# Fitting a nanobody to a Kelleziovirus KTSC domain

A surface made of β-strands and their connecting loops, with aromatic rings lying among charged and polar groups, poses an awkward problem: a binder has to cover the rings without stranding the polar atoms beside them. Here that surface belonged to a KTSC domain-containing protein from Kelleziovirus, and the binder was a nanobody. All structures and outcomes below came from computational prediction, and none was tested experimentally.

Target sequence: MQQAETTRFQRVDGTFGETVEYSTKTGNILAYVDYSKDGASASCTVFTPWKGTSRYYGPRPAAKAEGIVKRHLTTENYSTGEGE

Starting nanobody: QVQLVESGGGLVQAGGSLRLSCAASGRTSGILHMGWFRQAQGKEREFVATIRWSDGRPYYTNSVKGRFTISRDDATNTVYLQMNSLKPEDTAIYYCAALVRDDDDDGYSYGYNLYWGQGTQVTVSS

Here is the predicted structure of the unmutated complex.
């Protein structure tokens, strides 16, 4: 199981909190988690990069959005990188 | 809402070079990545190269590293793929792709849309 790369960035206009991008070492995008300003809520989007498809999950408690991404990464044979 | 126009494909001998271009138009303010996928006959579409738009960092699949160079002109939302030392196994339809975040509608976020060009054929003869 390979560790996913993470990249963190802010929206240019500052209207939202942090976004965390999960990717392969070769740059395929696996997921985004979009946090609210206070970090308590997030939405996420997951990708199957070799098929070019995605699925969106709307706002929910941040831990639940993170769980969705972790399960998706595990399905794609990747880990979130925390503790790996 | 984002249109991608590719050009530059064709027929080339092994060892030769081609340069692909892709220009994005429409609602381009949310572009996060632009790059290239390819699909050979009878195979699934595979990632080739992308540029992260926030910092211009390029990424490549392993089979093209050292031979292909992706670059951009962010003023015109155009991405280029310089393909050198082409091999018959590079033969495929090359698709431009743009990952775009739509961030206009709520206080949290978002749909991410992956837009595709129509593809341009690259054929490398031995």
């Amino acid at each position: 199981m390979q560790q996913a790369e993470t990249t963190r960035f802010q929206r240019v206009d500052g209207t939202f909190g942090e976004t965390v991008e999960y990717s392969t070492k070769t740059g395929n995008i696996l997921a985004y988690v979009d946090y609210s300003k206070d970090g308590a809520s997030a939405s996420c989007t997951v990708f199957t990069p070799w098929k070019g498809t995605s699925r969106y999950y709307g706002p929910r408690p941040a831990a639940k959005a993170e769980g969705i991404v972790k399960r998706h990464l595990t399905t794609e044979n990747y880990s979130t990188g925390e503790g790996e | 809402q984002v249109q991608l126009v590719e050009s530059g494909g064709g027929l080339v001998q092994a060892g030769g070079s081609l340069r692909l271009s892709c220009a994005a138009s429409g609602r381009t303010s949310g572009i996060l990545h632009m790059g290239w996928f390819r699909q050979a006959q009878g195979k699934e579409r595979e990632f080739v190269a992308t540029i992260r738009w926030s910092d211009g960092r390029p990424y490549y699949t392993n089979s093209v590293k050292g031979r292909f160079t992706i670059s951009r002109d962010d003023a015109t939302n155009t991405v280029y793929l310089q393909m050198n030392s082409l091999k018959p196994e590079d033969t495929a339809i090359y698709y431009c792709a743009a990952l775009v975040r739509d961030d206009d509608d709520d206080g949290y976020s978002y749909g991410y849309n992956l837009y595709w060009g129509q593809g341009t054929q690259v054929t490398v003869s031995s």

Residues are numbered sequentially along each chain, not by an antibody scheme. Each variant was built on the running best and compared with it, and every substitution is in the nanobody.

## 1. R52Q

R52Q weakened predicted binding. Arg52 in CDR2 had formed a salt bridge with target Glu21 and a hydrogen bond to target Thr7. Glutamine is shorter and neutral, so the lost charge pairing may explain why the variant had no reliable pose.

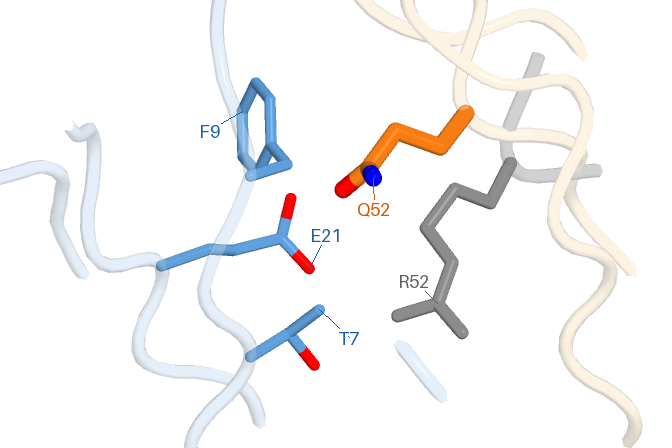
R52Q near target Thr7, Phe9 and Glu21, with the old side chain gray, the new one orange and target residues blue. The close-ups each come from a single predicted structure, whose polar contacts are dashed; only those that persist from model to model count as bonds in the text.

## 2. Y108S+S109K+Y112D

Predicted affinity was lower with Y108S+S109K+Y112D, and the placement uncertain. In CDR3, Tyr108 had touched target Pro59, Ser109 had hydrogen-bonded to target Tyr56, and Tyr112 had lain against target Tyr32, Asp34, Thr45 and Phe47. Replacing a hydrogen-bond partner of Asp34 with another acid was a plausible liability, though not one tested alone.

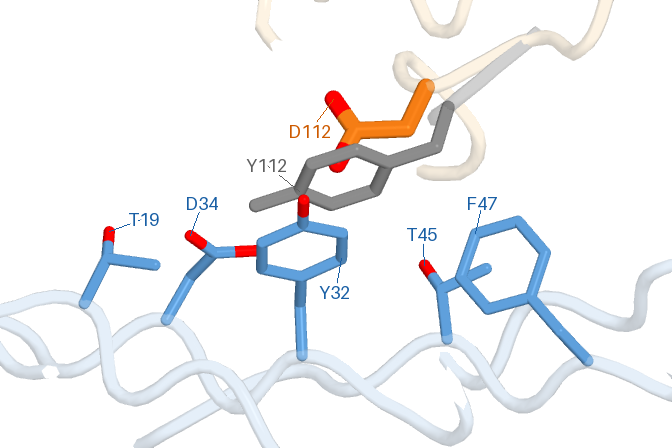
Y112D laid onto the earlier pose, beside target Tyr32, Asp34, Thr45 and Phe47.

## 3. H33M

H33M gave weaker predicted binding. His33 in CDR1 had hydrogen-bonded to target Glu21 while resting on target Ile29. Methionine could supply nonpolar contact but no comparable hydrogen bond, which may be why no convincing complex emerged.

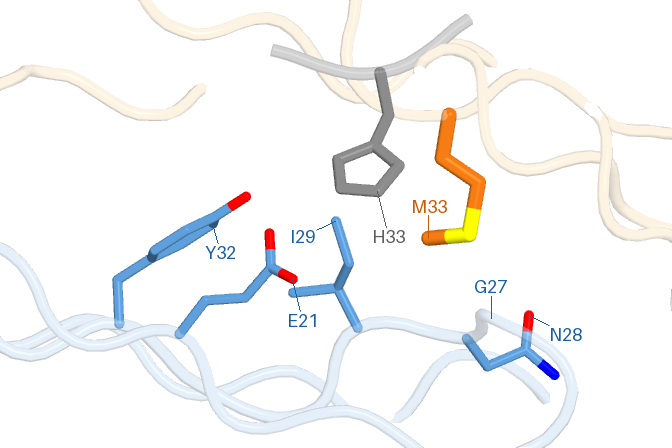
H33M near target Glu21, Ile29 and Tyr32.

## 4. Y59K+D103Y+G111K

Y59K+D103Y+G111K made predicted binding much stronger and became the running best. Lys59 in CDR2 kept the tyrosine's contacts with target Thr26 and Gly27 and added a salt bridge to target Glu5. In CDR3, Tyr103 lay against target Arg11, where aspartate had made no lasting contact, while Lys111 found no steady partner. The unchanged Tyr110 also gained a hydrogen bond to Arg11 and contact with target Asp34. Both the charge pair and the ring against arginine could have contributed.

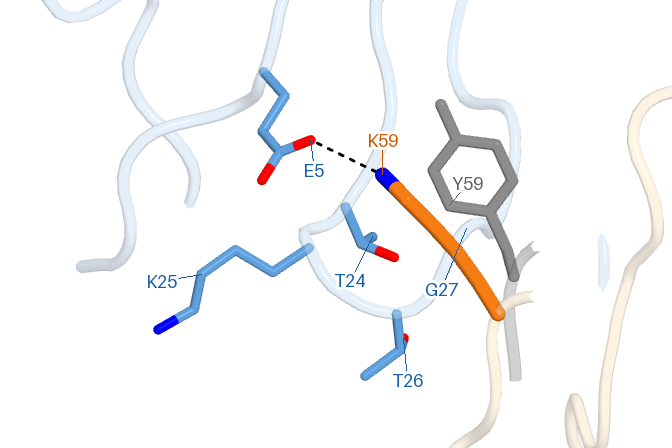
Y59K beside target Glu5, Thr26 and Gly27.

## 5. K59L+D104Y+Y108E

With K59L+D104Y+Y108E, predicted affinity fell sharply and the pose became unreliable. Leucine could not reproduce the Lys59 salt bridge to target Glu5. Asp104 and Tyr108 had only grazed target Tyr56 and Phe16, respectively, making position 59 the obvious suspect, although effects on CDR3 shape remained possible.

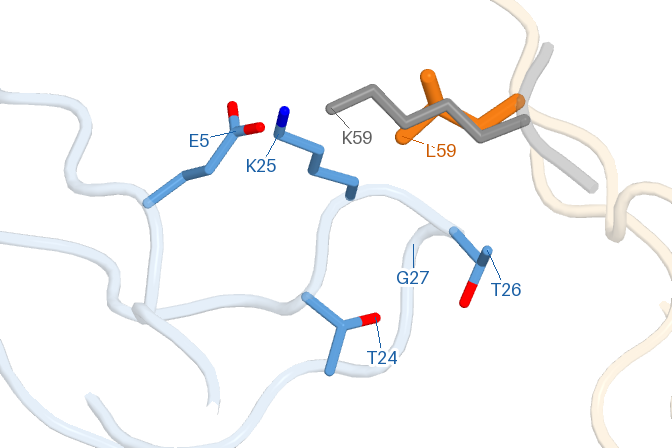
K59L near target Glu5, Thr26 and Gly27.

## 6. H33M+K59Y+V100E

Predicted binding was much weaker for H33M+K59Y+V100E, which could not be placed with confidence. It gave up both the His33 hydrogen bond to target Glu21 and the Lys59 pairing with target Glu5, and put an acid at CDR3 position 100, where valine had no regular contact. H33M had already been unfavorable alone.

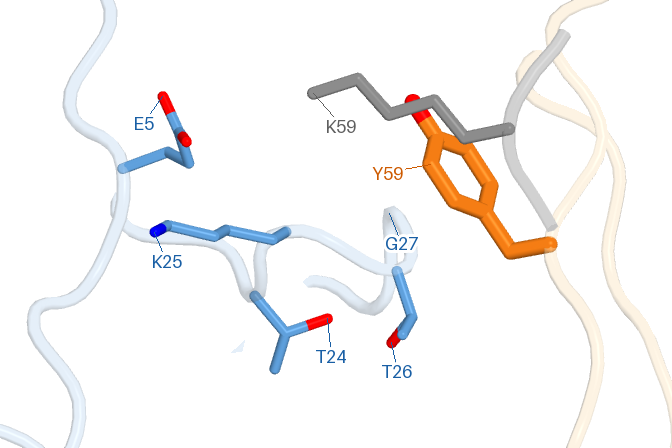
K59Y near target Glu5, Thr26 and Gly27.

## 7. L99W

L99W raised predicted affinity and was carried forward. Leu99 in CDR3 had touched target Ile29, Tyr32 and Phe47. Tryptophan kept Ile29 and Phe47 and added a hydrogen bond to the Ile29 backbone, while nanobody Thr50 gained one to the backbone of target Gly27. The indole probably suited this spot because it combines a broad nonpolar face with an NH donor.

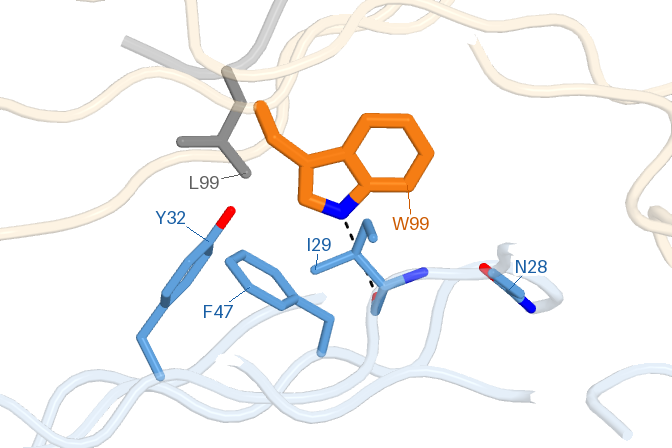
L99W among target Asn28, Ile29, Tyr32 and Phe47.

## 8. R57L+S109E

R57L+S109E lowered predicted affinity. Glu109 hydrogen-bonded to target Tyr56, which serine had only brushed, and reached target Pro59. However, Tyr110 lost contact with target Asp34, and Leu57 in CDR2 lacked even the arginine's marginal contact with target Glu5. Added negative charge near these acids may have mattered, but the contacts offered no clear explanation.

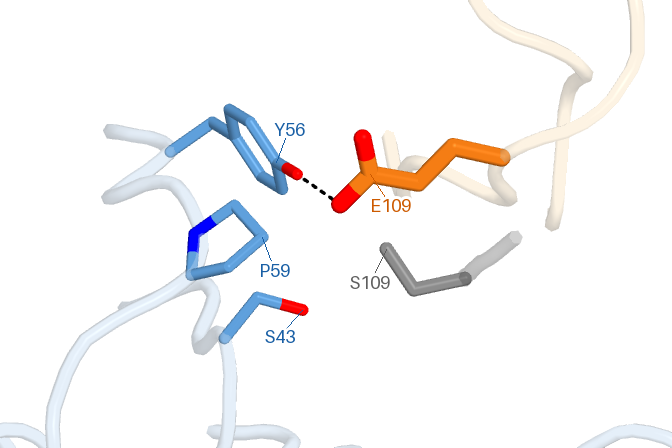
S109E near target Ser43, Tyr56 and Pro59, with the old binder laid onto the new pose.

## 9. G30S+W99A+L114A

G30S+W99A+L114A left predicted binding far weaker, with no dependable pose. Gly30 in CDR1 had not engaged the target, but Trp99 had covered target Ile29 and Phe47, and Leu114 in CDR3 had covered target Phe47 and Pro49. The alanines probably left this hydrophobic patch poorly filled.

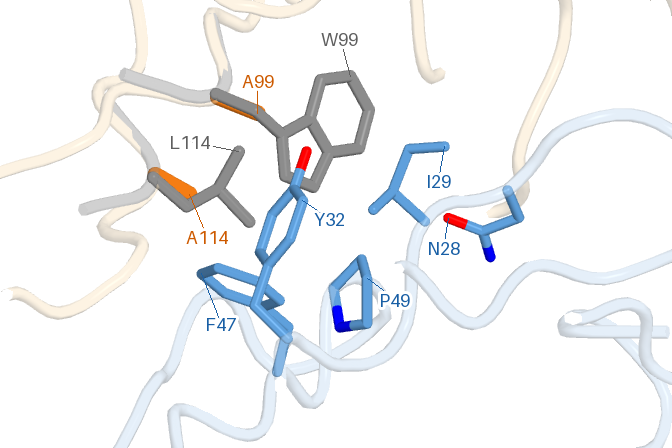
W99A+L114A laid onto the earlier pose, near target Ile29, Phe47 and Pro49.

## 10. W99Q+D104L+S109Y

Predicted affinity dropped steeply with W99Q+D104L+S109Y, and the binding mode was unresolved. Glutamine can donate a hydrogen bond but lacks the ring that Trp99 had laid against target Ile29 and Phe47. Asp104 and Ser109 had offered little contact, so the lost indole was the likeliest cause, though not an isolated one.

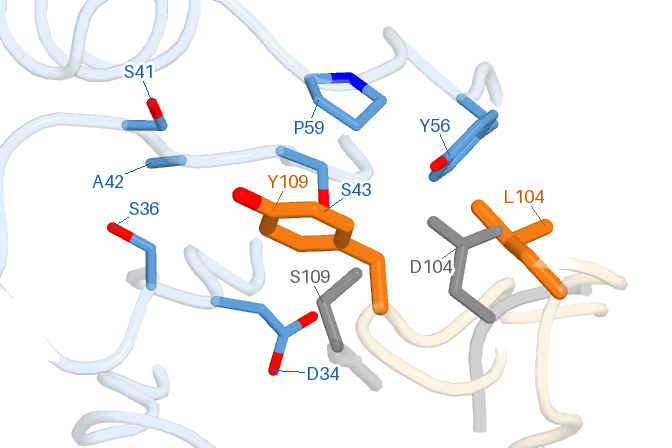
D104L+S109Y near target Ser43, Tyr56 and Pro59.

## 11. L32N+L114F

L32N+L114F had weaker predicted binding. Asn32 in CDR1 kept the leucine's contact with target Tyr32 and added a hydrogen bond to it, while Phe114 retained target Phe47 and Pro49 and reached target Gly52. Elsewhere, His33 lost packing against target Glu21, and framework Arg45 left target Trp50. The apparent gains may have come with a poorer overall fit.

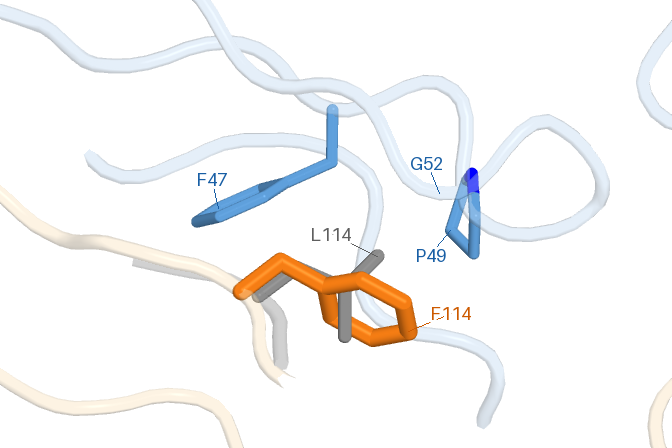
L114F beside target Phe47, Pro49 and Gly52.

## 12. L114G

L114G alone greatly reduced predicted affinity, leaving no trustworthy pose. Glycine removed the side chain that had rested on target Phe47 and Pro49, and may also have loosened the base of CDR3. Either effect argued for hydrophobic bulk here.

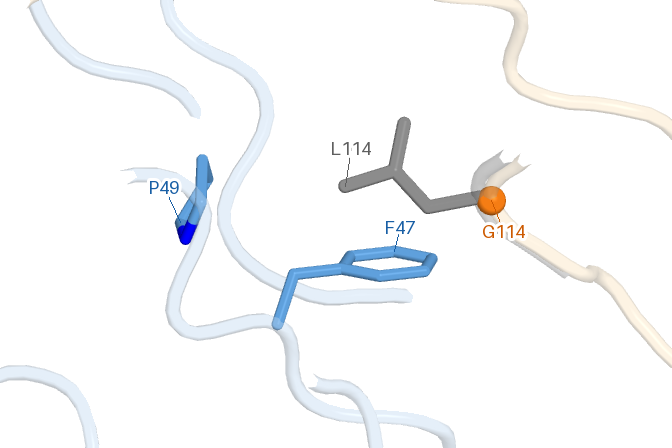
L114G laid onto the earlier pose, near target Phe47 and Pro49.

## 13. K59N+W99F

For K59N+W99F, predicted binding was much weaker. Asn59 still touched target Thr26 and Gly27, and Phe99 still touched target Ile29 and Phe47. Missing were the lysine's hydrogen bond, by then to target Gln3, and the indole's bond to the Ile29 backbone. Packing alone seemed insufficient, though the two losses could not be weighed separately.

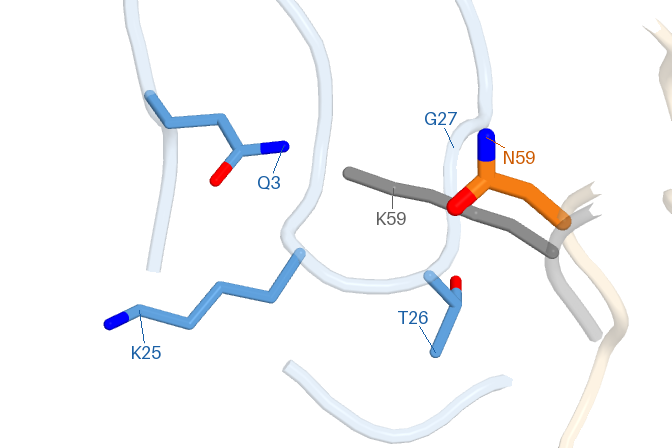
K59N near target Gln3, Thr26 and Gly27.

## 14. T50L+D104W

T50L+D104W brought far lower predicted affinity. Trp104 gained packing and a hydrogen bond with target Tyr56, where aspartate had been idle. Leu50 in CDR2 touched target Gly27 and Ile29 but lost the threonine's hydrogen bond to the Gly27 backbone, and the Trp99 bond to Ile29 vanished too. The larger leucine may have disturbed the fit along this target loop.

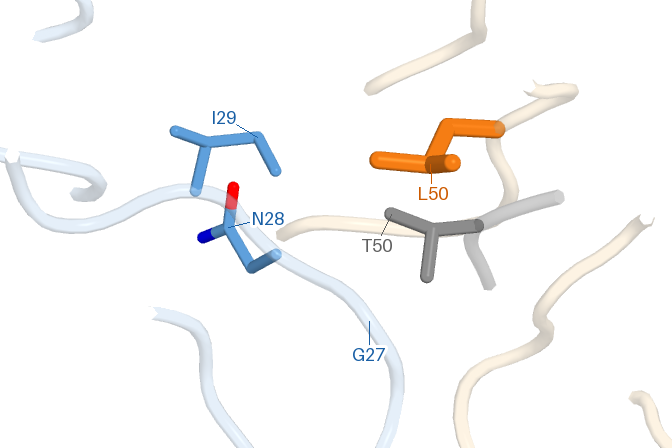
T50L against target Gly27, Asn28 and Ile29.

## 15. T50P+Y110R+Y112K

Predicted binding weakened greatly with T50P+Y110R+Y112K, and no pose was well defined. Proline removed the hydroxyl that had bonded to target Gly27. Tyr110 had covered target Phe9 and Asp34, and Tyr112 had hydrogen-bonded to target Thr19 while lying on target Tyr32, Asp34 and Thr45. Any attraction between the new cations and Asp34 apparently did not offset the combined losses.

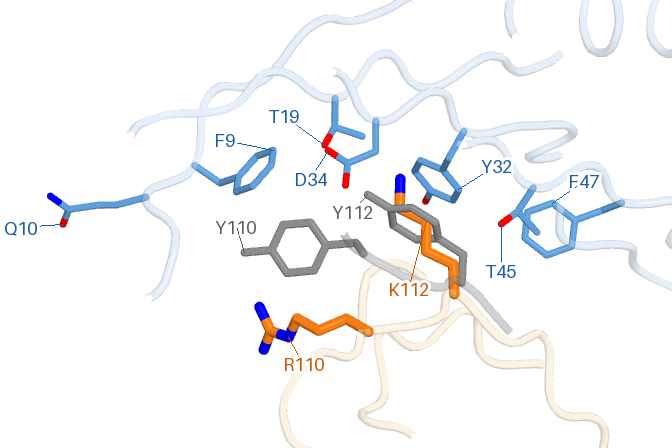
Y110R+Y112K laid onto the earlier pose, near target Phe9, Thr19, Tyr32 and Asp34.

## 16. K111H+Y112E

K111H+Y112E gave much lower predicted affinity and an uncertain placement. Lys111 had by then settled against target Tyr56, a contact histidine might not preserve. Glutamate at 112, like aspartate earlier, replaced a well-packed ring with a negative charge likely to repel target Asp34.

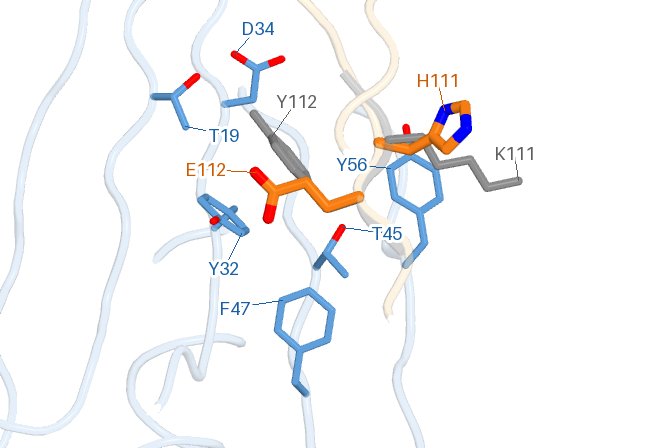
K111H+Y112E laid onto the earlier pose, near target Tyr32, Asp34 and Tyr56.

## 17. S109W+Y110P

S109W+Y110P strengthened predicted binding and became the running best. Where serine had only skimmed target Tyr56, Trp109 spread across target Tyr35, Ser36, Ser41, Ala42, Ser43 and Pro59. Pro110 kept the tyrosine's contacts with target Phe9 and Asp34. Nanobody Tyr103 also gained contact with Phe9 and a hydrogen bond to the backbone of target Gln10. The indole plausibly buried more surface while proline stiffened the loop, but neither was tested alone.

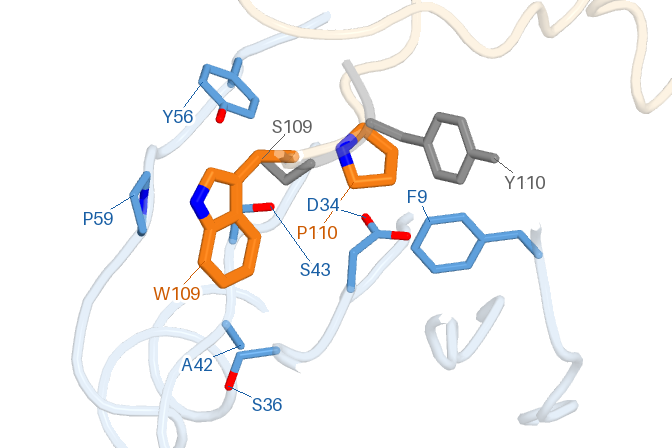
S109W+Y110P near target Phe9, Asp34, Ser36, Ser43 and Pro59.

## 18. P110Y+Y112I

Predicted affinity was lower for P110Y+Y112I. Ile112 still touched target Tyr32 and Phe47 but lost target Thr45 and the tyrosine's hydrogen bonds to target Thr19 and Asp34. Tyr110 kept Asp34 but met target Arg11 instead of Phe9, and Tyr103 lost its recent gains, consistent with proline having helped to shape the loop.

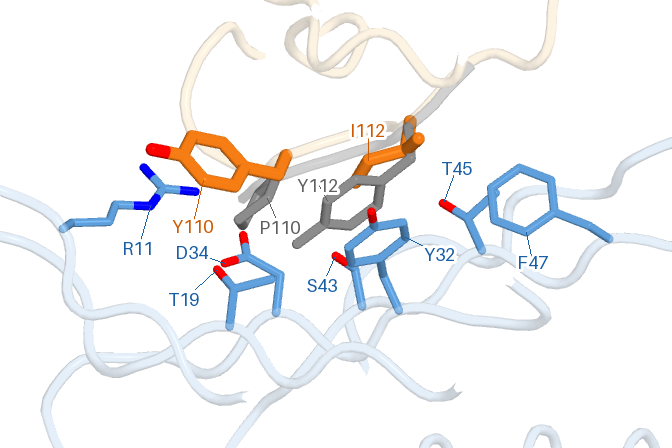
P110Y+Y112I near target Arg11, Thr19, Tyr32, Asp34 and Phe47.

## 19. W109S+Y112I

W109S+Y112I weakened predicted binding. Of the tryptophan's broad footprint, Ser109 retained only target Pro59, and Ile112 again lacked the hydroxyl's hydrogen bonds. Nanobody Arg101 took up target Thr19 and Asp34 instead, but Trp99 lost its bond to target Ile29, and the rearrangement apparently did not compensate.

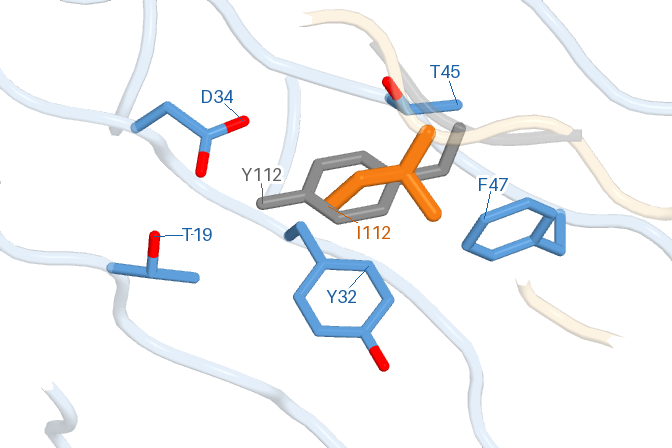
Y112I near target Thr19, Tyr32, Asp34, Thr45 and Phe47.

## What this target wants from a binder

The best design was variant 17, carrying Y59K+L99W+D103Y+S109W+Y110P+G111K. Its interface was confidently modelled, and its predicted binding was much stronger than that of the starting nanobody.

Final sequence: QVQLVESGGGLVQAGGSLRLSCAASGRTSGILHMGWFRQAQGKEREFVATIRWSDGRPKYTNSVKGRFTISRDDATNTVYLQMNSLKPEDTAIYYCAAWVRDYDDDGYWPKYNLYWGQGTQVTVSS

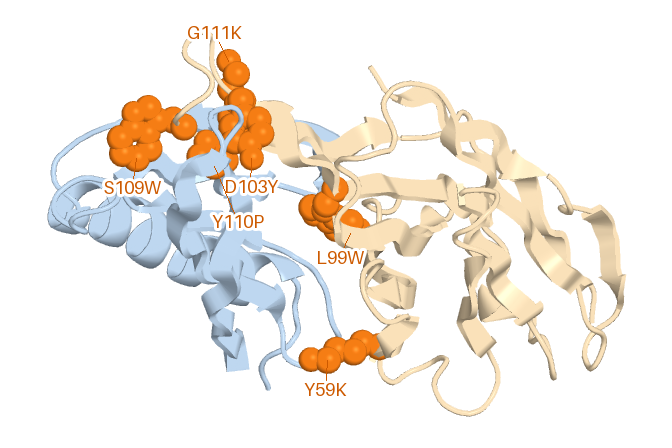
The final complex, with the target pale blue, the binder pale orange and side chains that differ from the start as orange spheres.

The predictions favored hydrophobic cover of target Ile29 and Phe47, supplied by Trp99 and Leu114, with the indole also bonding to the target backbone. They favored a ring with a hydroxyl at 112, serving target Thr19, Tyr32 and Asp34. Trp109 with Pro110, and Tyr103 against target Phe9 and Arg11, extended the CDR3 footprint, although these arrived only in combinations.

Around target Gln3, Glu5 and Glu21, the predictions favored hydrogen-bond donors and positive charge: His33, Arg52 and Lys59. Partners shifted, with Arg52 and Arg57 finally pairing with Glu5 and Lys59 bonding to Gln3. The small, polar Thr50 suited the backbone of target Gly27.

The predictions argued against stripping bulk from 99 or 114, placing acids at 112, and trading polar anchors for purely nonpolar side chains. New contacts did not raise predicted affinity in variants that gave up those anchors.